Scientist: What is the starting design, and how does it sit on its target?
The target, a RelE/StbE family addiction module toxin from Pseudomonadota: MKLVWSRFALSDRDSIFSYIEAENPRAAVHVDEQIANAARRLLDFPDSGRPGRVAGTRELVIPRTSYVAAYLVDGDTVRILRVLHGAQMWPDEVTNDD
The starting antibody Fv: VH: QVQLLESGGKLVKPGGSLRLSCAASGFTFSSYPMIWIRQAPGKGLEWISYITGTLGITIYADSLMGRFTISRDNAKNSLYLQMNSLRTEDTAVYYCARESIVFGSSGLPQLITDHWGQGTLVTVSS VL: DIVMTQSPLSLPVTPGEPASISCRSSQSLLNPYVVSLLEWYLQKPGQSPQLLIYLGSNRASGVPDRFSGSGSGTDFTLKISRVEAEDAGVYYCMQSLDNKPTFGGGTKVEIK

Co-folded model of the target and the binder:
């Protein structure tokens, strides 16, 4: 299994880091390490995330943070699509009526 | 006013090394991802590499075969491209460029390439 | 790699007339987490590229309203409603959906 970060997910990590760093630089490092470590564990446990809000994706709650990694598995590759705050409005939310 | 200025392009023999620089001004450099793009004479554009703003995480085009290294020094507002084992096919104008965050209709941040430097010419020839 | 195919390669245009440039991707540029990531650039003679259109259809700052982008999925079009002399140059489309952005081969717009 290979871990690939989309450009967007890397930008998400940077934005999260900068946001936290403004108030607490040590916490910013810790949160980014948690994000990276959680993503690496998907190499051993690619199905550990739940089915994502977007069809064909999965979501991994990042432990001890409010962040969620959206990802997919394509052959032997785990691709991290986005890292978003759990309370954020997600695109193309699927209504349960449909 | 956003400005990006590349420098360091020159004539180099095959197998040589060269370091390109890109000086940034008019924006908070550390907040923006940066990229290198090249254009061989009379040819189209080829993306080379990407680096995130604060964390410095990098992505490279496979065609480089590990010969190029992107880096940045946020304290100096500078982006770099270290080029090793240069080949004649690396002859090109090299541009640095900035990626910016825009918001689509979903409200999620998106990345676009919004500003380019003027370019610096690298010639690899015997 | 996502292959970007532009047509035509060369487009001679009379000033004041419309122009249309096509760009086709080898796979869909739609992503639920990211809108259609297609950008259009103009490289004027002797200059670096400049951004014209982003996210398929949004004009970049300072770009005149005679430029418009349309399309989605795999087929995209850049239109210039009334070509002016300053519009001469090479137009490139670029997909930025993948981690390795790729450019079309370019369309040279020449003013007759």
């Amino acid at each position: 299994m290979k871990l690939v970060w989309s450009r967007f997910a890397l930008s998400d990590r940077d934005s999260i880091f900068s946001y936290i760093e403004a108030e607490n630089p040590r916490a910013a490092v810790h949160v980014d390490e948690q994000i990276a470590n959680a993503a690496r564990r998907l190499l051993d446990f690619p199905d550990s995330g739940r089915p994502g809000r977007v069809a064909g994706t999965r979501e991994l709650v990042i432990p001890r943070t409010s962040y969620v990694a959206a990802y997919l598995v394509d052959g032997d590759t785990v691709r991290i699509l986005r890292v978003l705050h759990g309370a954020q409005m997600w695109p193309d939310e699927v209504t349960n009526d449909d | 006013q956003v400005q990006l200025l590349e420098s360091g392009g020159k004539l180099v023999k095959p197998g040589g090394s060269l370091r390109l620089s890109c000086a940034a001004s008019g924006f908070t450099f550390s907040s923006y991802p940066m990229i290198w793009i090249r254009q061989a004479p009379g040819k189209g554009l080829e993306w080379i590499s990407y680096i995130t703003g604060t964390l410095g995480i990098t992505i490279y085009a496979d065609s480089l075969m590990g010969r190029f290294t992107i880096s940045r020094d946020n304290a100096k507002n500078s982006l770099y491209l270290q080029m090793n084992s240069l080949r004649t096919e690396d002859t090109a104008v090299y541009y640095c460029a900035r990626e910016s965050i825009v918001f689509g209709s979903s409200g999620l941040p998106q990345l676009i390439t919004d500003h380019w430097g003027q370019g610096t010419l690298v010639t690899v020839s015997s | 790699d996502i292959v970007m195919t532009q047509s035509p390669l060369s487009l001679p245009v009379t000033p004041g007339e419309p122009a249309s440039i096509s760009c086709r991707s080898s796979q869909s540029l739609l992503n639920p987490y990211v809108v259609s990531l297609l950008e259009w650039y103009l490289q004027k003679p002797g200059q670096s590229p400049q951004l014209l259109i982003y996210l398929g259809s949004n004009r970049a700052s300072g770009v005149p309203d005679r430029f418009s982008g349309s399309g989605s999925g795999t087929d995209f079009t850049l239109k210039i409603s009334r070509v002016e002399a300053e519009d001469a140059g090479v137009y490139y489309c670029m997909q930025s959906l993948d981690n390795k952005p790729t450019f079309g081969g370019g369309t040279k717009v020449e003013i007759k």

Colleague: Heavy-chain CDR-H2 lies along the target helix bearing Leu10, Asp14 and Phe17. CDR-H3 and light-chain CDR-L3 surround target Arg7, while CDR-L1 reaches target Val54, Thr57 and Arg82. Numbering is sequential along each chain. All structures and binding effects here are model predictions, not experimental findings. Each round is compared with the reference, the best design so far.

Scientist: What happens with heavy-chain P109Q and light-chain Y33F?

Colleague: The pair is predicted to bind more tightly and becomes the reference. Heavy-chain Gln109 keeps proline's backbone hydrogen bond to target Arg82 and adds a hydrogen bond to Asp12. Light-chain Phe33, lacking the hydroxyl, loses the bond to target Thr57 and touches less, but still rests against Val54, Ala70 and Arg82. The new polar contact may help, though neither substitution is isolated.

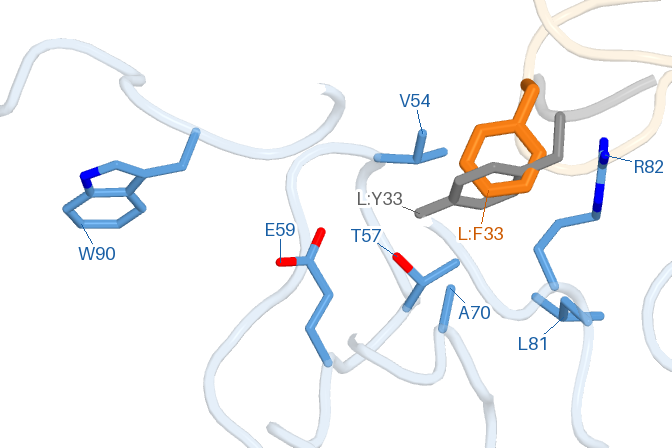
Light-chain Y33F, with the old side chain gray, the new one orange, and target residues including Val54, Thr57 and Arg82 blue. Each close-up shows one of several predicted models, with close polar atoms joined by dashes; some don't hold up in repeat predictions, and the text doesn't count them.

Scientist: And light-chain P32I, S96G, L97Y and P101S?

Colleague: They are predicted to be tolerated, leaving the reference unchanged. In the light chain, position 32 trades target Val54 for Thr57 and Leu81, and Gly96 keeps the backbone bond to Arg7, which needs no side chain. Tyr97 finds no lasting partner, and Ser101 only grazes the Arg7 that proline leaned on.

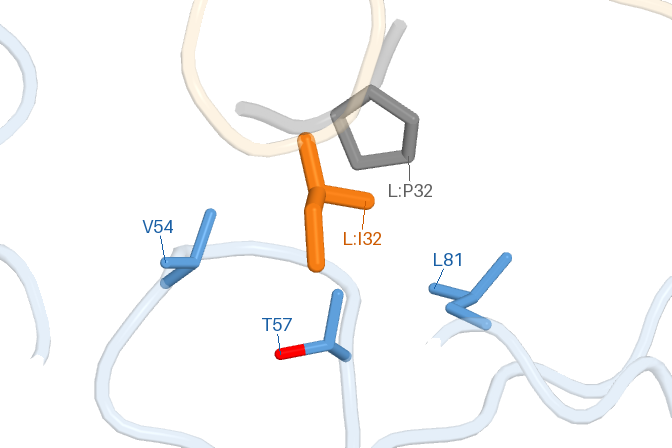
Light-chain P32I beside target Val54, Thr57 and Leu81.

Scientist: What about heavy-chain T54I, Q109P and Q110E?

Colleague: By the model, this design is about as likely to bind, so the reference stays. Heavy-chain Ile54 still meets target Phe17 but cannot make threonine's side-chain hydrogen bonds to Asp14 and Ser18. Pro109 gives up the bond to target Asp12, while Glu110 forms a salt bridge with Arg82. Gains and losses may cancel.

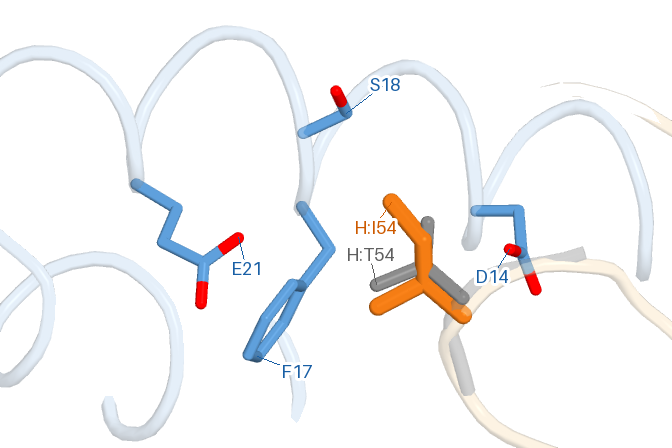
Heavy-chain T54I with target Asp14, Phe17, Ser18 and Glu21.

Scientist: How do light-chain S96T, L97I and N99D fare?

Colleague: Predicted binding is essentially unchanged, and the reference holds. Light-chain Asn99 bonded to the backbone of target Trp5 and Arg7; aspartate, lacking the amide donor, merely brushes that stretch. Thr96 loses its backbone bond to Arg7, and Ile97 makes no stable contact. Light-chain Asp98 gains a salt bridge with target Arg79, perhaps compensating.

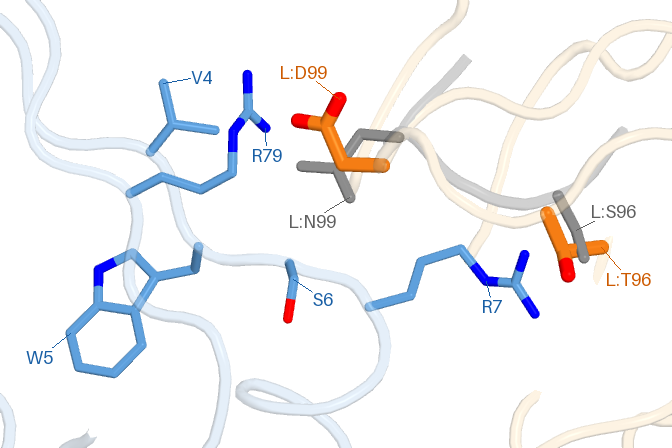
Light-chain N99D and S96T near target Trp5, Arg7 and Arg79.

Scientist: Suppose we take heavy-chain L55F with light-chain P32I and P101G?

Colleague: That is predicted to be severely damaging, and is dropped. Heavy-chain Leu55 lay against target Arg13, Asp14, Phe17 and Asp32, and light-chain Pro101 against Arg7. The variant cannot be placed reliably, so its contacts offer no explanation. A bulky ring might crowd the helix, or glycine might loosen CDR-L3.

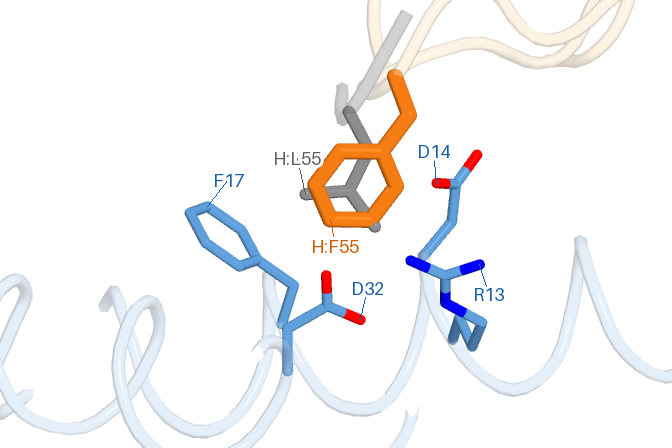
Heavy-chain L55F with target Arg13, Asp14, Phe17 and Asp32.

Scientist: What do heavy-chain I57L and Q110Y do alongside light-chain P32I?

Colleague: This design is predicted to bind much more tightly and takes over as the reference. Heavy-chain Leu57 reaches target Arg13 as well as Leu10, and Tyr110 settles against Phe8, which glutamine only skimmed. Light-chain Ile32 extends from target Val54 to Thr57 and Leu81. Broader nonpolar contact plausibly outweighs the lost salt bridge between heavy-chain Glu99 and target Arg7, but the credit belongs to the group.

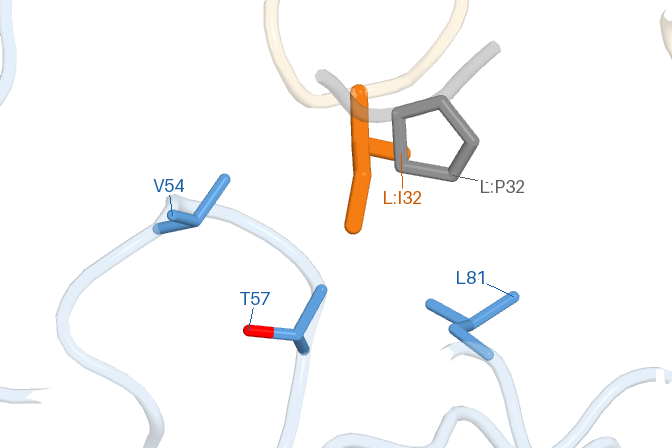
Light-chain P32I and target Val54, Thr57 and Leu81.

Scientist: How about heavy-chain Q109P with light-chain N99E?

Colleague: The model makes it far less likely to bind, so the reference stands. Heavy-chain Pro109 retains the backbone bond to target Arg82. Light-chain Glu99 exchanges asparagine's bonds to the target backbone for contact with Val4 and a salt bridge to Arg79. Light-chain Ser96 and Asp98 both release target Arg7, which may be the cost, although heavy-chain Glu99 regains its bridge there.

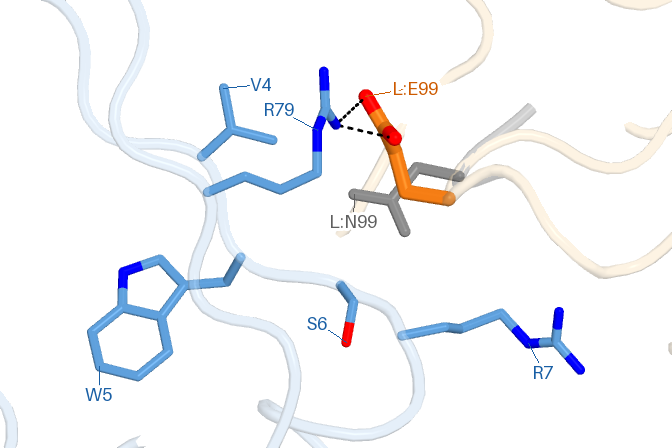
Light-chain N99E beside target Val4, Trp5, Arg7 and Arg79.

Scientist: And heavy-chain L108H with light-chain I32S, F33N and V34H?

Colleague: Much weaker binding is predicted, and none is kept. Heavy-chain His108 adds hydrogen bonds to target Gln88, Trp90 and Asp92. However, light-chain Ser32 loses target Thr57 and Leu81, Asn33 leaves Val54 and Arg82 for Pro91 and Asp92, and His34 hardly engages. Heavy-chain Tyr110 also leaves target Phe8. The added polar bonds apparently cannot replace the lost nonpolar packing.

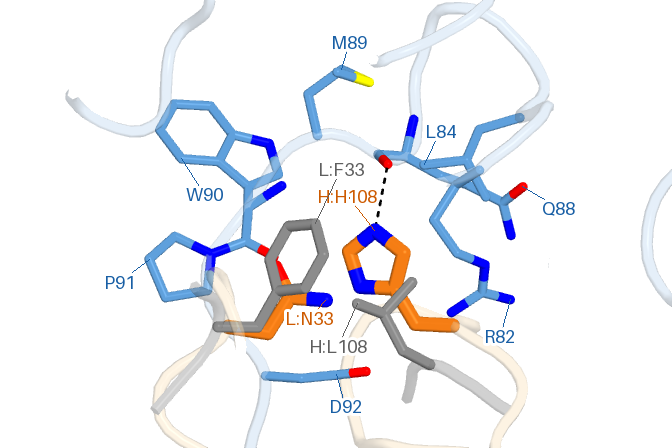
Heavy-chain L108H and light-chain F33N with target Arg82, Leu84, Pro91 and Asp92.

Scientist: What comes of heavy-chain S105K and L111P?

Colleague: They are predicted to be highly damaging and are set aside. Heavy-chain Ser105 bonded to the backbone of the target's terminal Asp98, whereas lysine only brushes Asp92. Pro111 keeps target Phe8 but loses Ser11, and light-chain Pro101 comes away from Arg7. Proline's constrained backbone may distort CDR-H3, though lysine could also contribute.

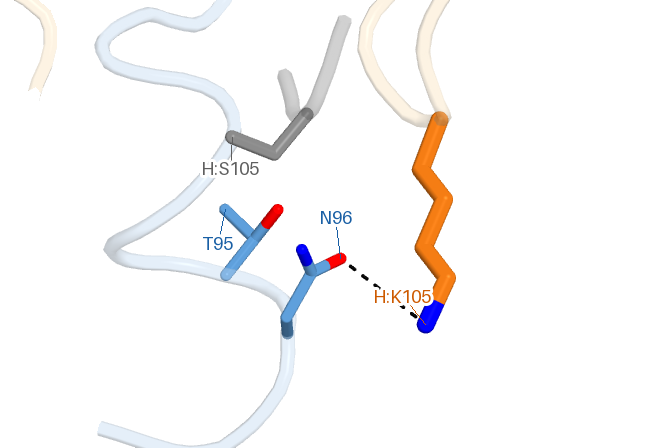
Heavy-chain S105K near target Thr95 and Asn96, with the old binder laid onto the new pose.

Scientist: What about heavy-chain L55Q and L57M?

Colleague: The pair is predicted to be tolerated, without displacing the reference. Heavy-chain Gln55 retains target Phe17 and the backbone bond to Asp14, but loses leucine's packing against Arg13 and Asp14. Flexible Met57 covers both of those as well as Leu10, perhaps making up the difference.

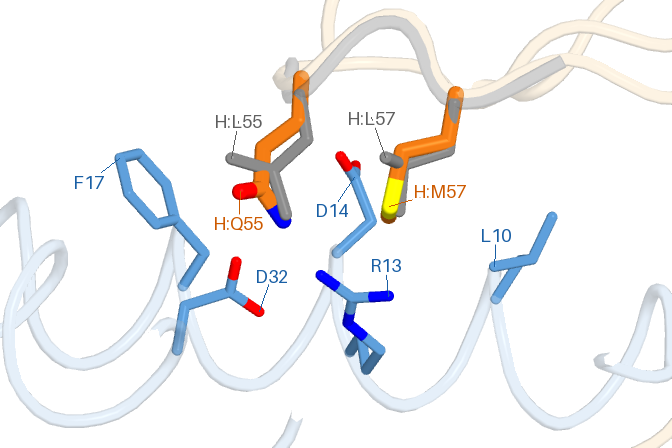
Heavy-chain L55Q and L57M along target Leu10, Arg13, Asp14 and Phe17.

Scientist: How do heavy-chain T54N and L108I combine with light-chain S96A and N99E?

Colleague: By the model, the result is more likely to bind, and it becomes the reference. Heavy-chain Asn54 keeps threonine's contacts, and its amide also bonds to target Glu21. Ile108 moves from target Leu84 to Gln88. Light-chain Ala96 loses the backbone bond to target Arg7, and Phe33 leaves Val54 and Arg82. Light-chain Glu99 again bridges to target Arg79, and heavy-chain Glu99 to Arg7. Since N99E also appeared in a much weaker prediction, its value seems to depend on its neighbors.

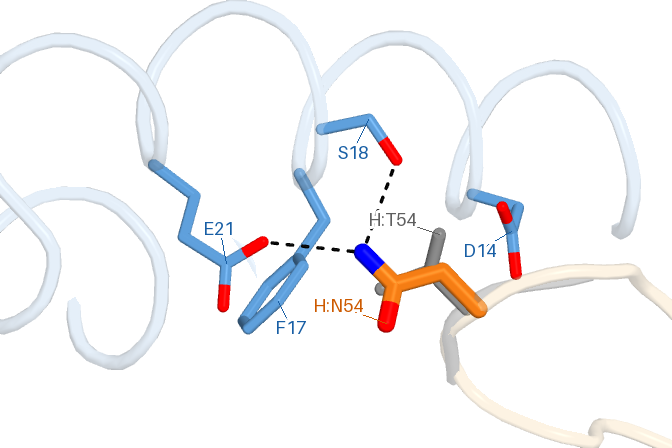
Heavy-chain T54N with target Asp14, Phe17, Ser18 and Glu21.

Scientist: And heavy-chain Y110L with light-chain P101N?

Colleague: That design is predicted to bind more weakly, so the reference remains. Heavy-chain Leu110 still touches target Phe8, though without an aromatic face. Light-chain Asn101 replaces proline's packing on target Arg7 with a hydrogen bond, while light-chain Asp98 loses its bond there. Heavy-chain Leu111 gains a backbone bond to Arg7 but leaves Ser11. The two original rings may fit this patch better.

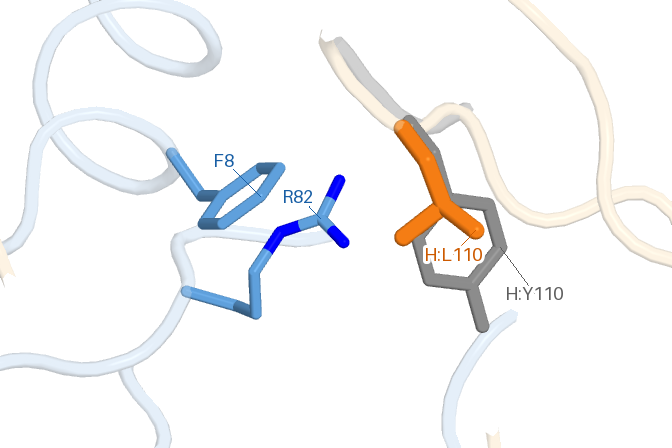
Heavy-chain Y110L beside target Phe8 and Arg82.

Scientist: What happens with heavy-chain L57M and Q109I plus light-chain L97W and E99I?

Colleague: The set is predicted to be damaging and is not carried forward. Heavy-chain Met57 adds target Asp14, Ile109 keeps the backbone bond to Arg82, and light-chain Trp97 reaches Leu72. Light-chain Ile99 touches target Val4, Ser6 and Arg79 but cannot form the salt bridge. That may matter, as may heavy-chain Asn54 leaving target Phe17 and Leu111 leaving Arg7.

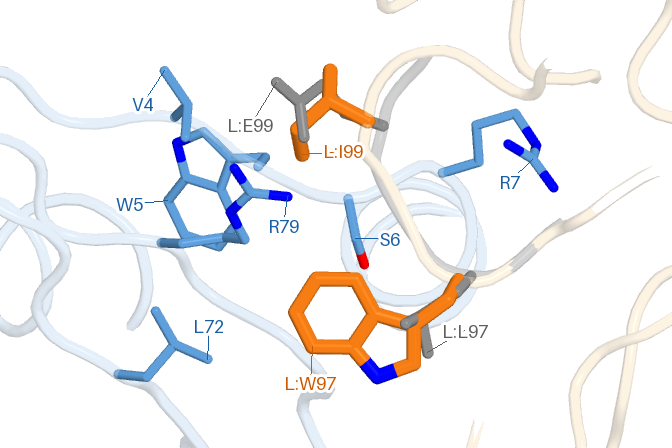
Light-chain E99I and L97W with target Val4, Ser6, Leu72 and Arg79.

Scientist: How do heavy-chain T52A, G53E, L57K and L111F fare?

Colleague: They leave the design far less likely to bind, by the model, and are discarded. The antibody docks differently. Heavy-chain Ala52 and Lys57 meet target Phe8 instead of Leu10, Glu53 pairs with Arg79, and Phe111 sits against Arg7 and Leu10. Losing the hydroxyl of heavy-chain Thr52, which bonded to target Asp14, while introducing charges may unseat CDR-H2.

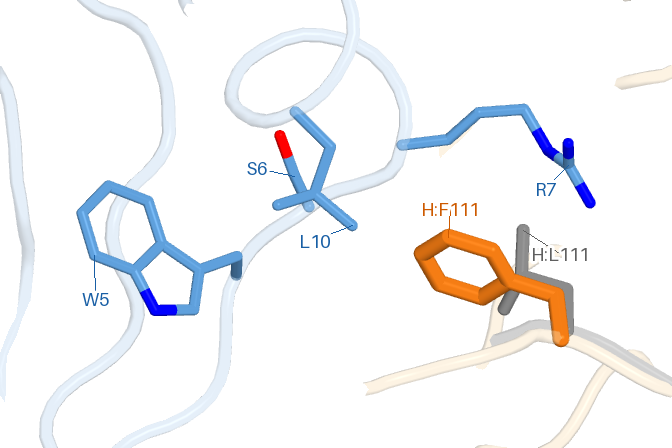
Heavy-chain L111F near target Arg7 and Leu10, with the old binder laid onto the new pose.

Scientist: And heavy-chain L111F with light-chain E99Q?

Colleague: Weaker binding is predicted, and the reference is kept. Heavy-chain Leu111 fitted among target Arg7, Phe8 and Ser11, whereas the larger phenylalanine retains only Ser11. Neutral light-chain Gln99 gives up the salt bridge to target Arg79 and its packing on Val4. Either loss could be responsible.

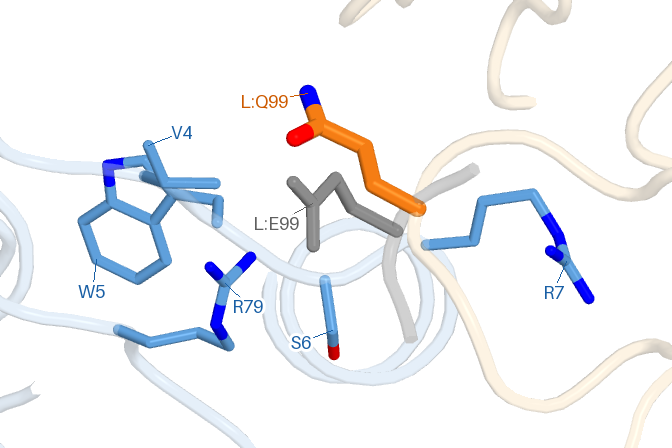
Light-chain E99Q beside target Val4, Arg7 and Arg79.

Scientist: What about light-chain I32R and F33Y?

Colleague: This pair is predicted to bind far more weakly and is not adopted. Light-chain Arg32 keeps target Val54 but loses Thr57. Tyr33 leaves target Leu84 and Pro91 and only grazes Met89, without recovering its original hydrogen bonds. Heavy-chain Asn54 also loses target Phe17. A charge may suit this largely nonpolar patch poorly, but the substitutions are not separated.

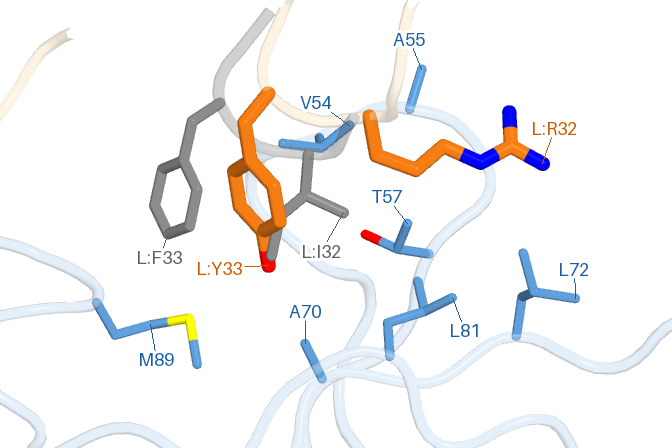
Light-chain I32R and F33Y with target Val54, Thr57 and Met89.

Scientist: Which design comes out best overall?

Colleague: The one carrying heavy-chain T54N, I57L, L108I, P109Q and Q110Y with light-chain P32I, Y33F, S96A and N99E. It is predicted to bind much more tightly than the start, with a confidently modelled interface.
Its sequence: VH: QVQLLESGGKLVKPGGSLRLSCAASGFTFSSYPMIWIRQAPGKGLEWISYITGNLGLTIYADSLMGRFTISRDNAKNSLYLQMNSLRTEDTAVYYCARESIVFGSSGIQYLITDHWGQGTLVTVSS VL: DIVMTQSPLSLPVTPGEPASISCRSSQSLLNIFVVSLLEWYLQKPGQSPQLLIYLGSNRASGVPDRFSGSGSGTDFTLKISRVEAEDAGVYYCMQALDEKPTFGGGTKVEIK

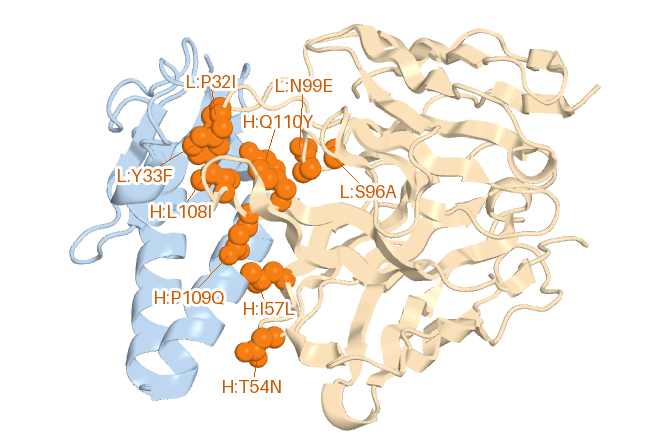
The whole final complex, with the target pale blue, the binder pale orange, and side chains that differ from the start as orange spheres.

Scientist: So what does this target want from a binder?

Colleague: The predictions favor a close fit along its first helix. Heavy-chain Thr52 and Asn54 supply hydrogen bonds to target Asp14, Ser18 and Glu21, while aliphatic residues at heavy-chain 55, 57 and 59 cover Leu10, Arg13 and Phe17. Around target Arg7 and Phe8, they favor heavy-chain Tyr50, Glu99, aromatic Tyr110 and Leu111, with light-chain Pro101 and the backbone of Asp98. Nonpolar light-chain Ile32 and Phe33 suit target Val54, Thr57, Leu84 and Pro91, and light-chain Glu99 can pair with Arg79 in the right setting.

The predictions disfavor combinations that make light-chain 32 polar, put a ring at heavy-chain 55, add charges to CDR-H2, replace heavy-chain Leu111 or remove the acid from light-chain 99 once it is paired. Every substitution came with others, so these preferences are inferences about combinations.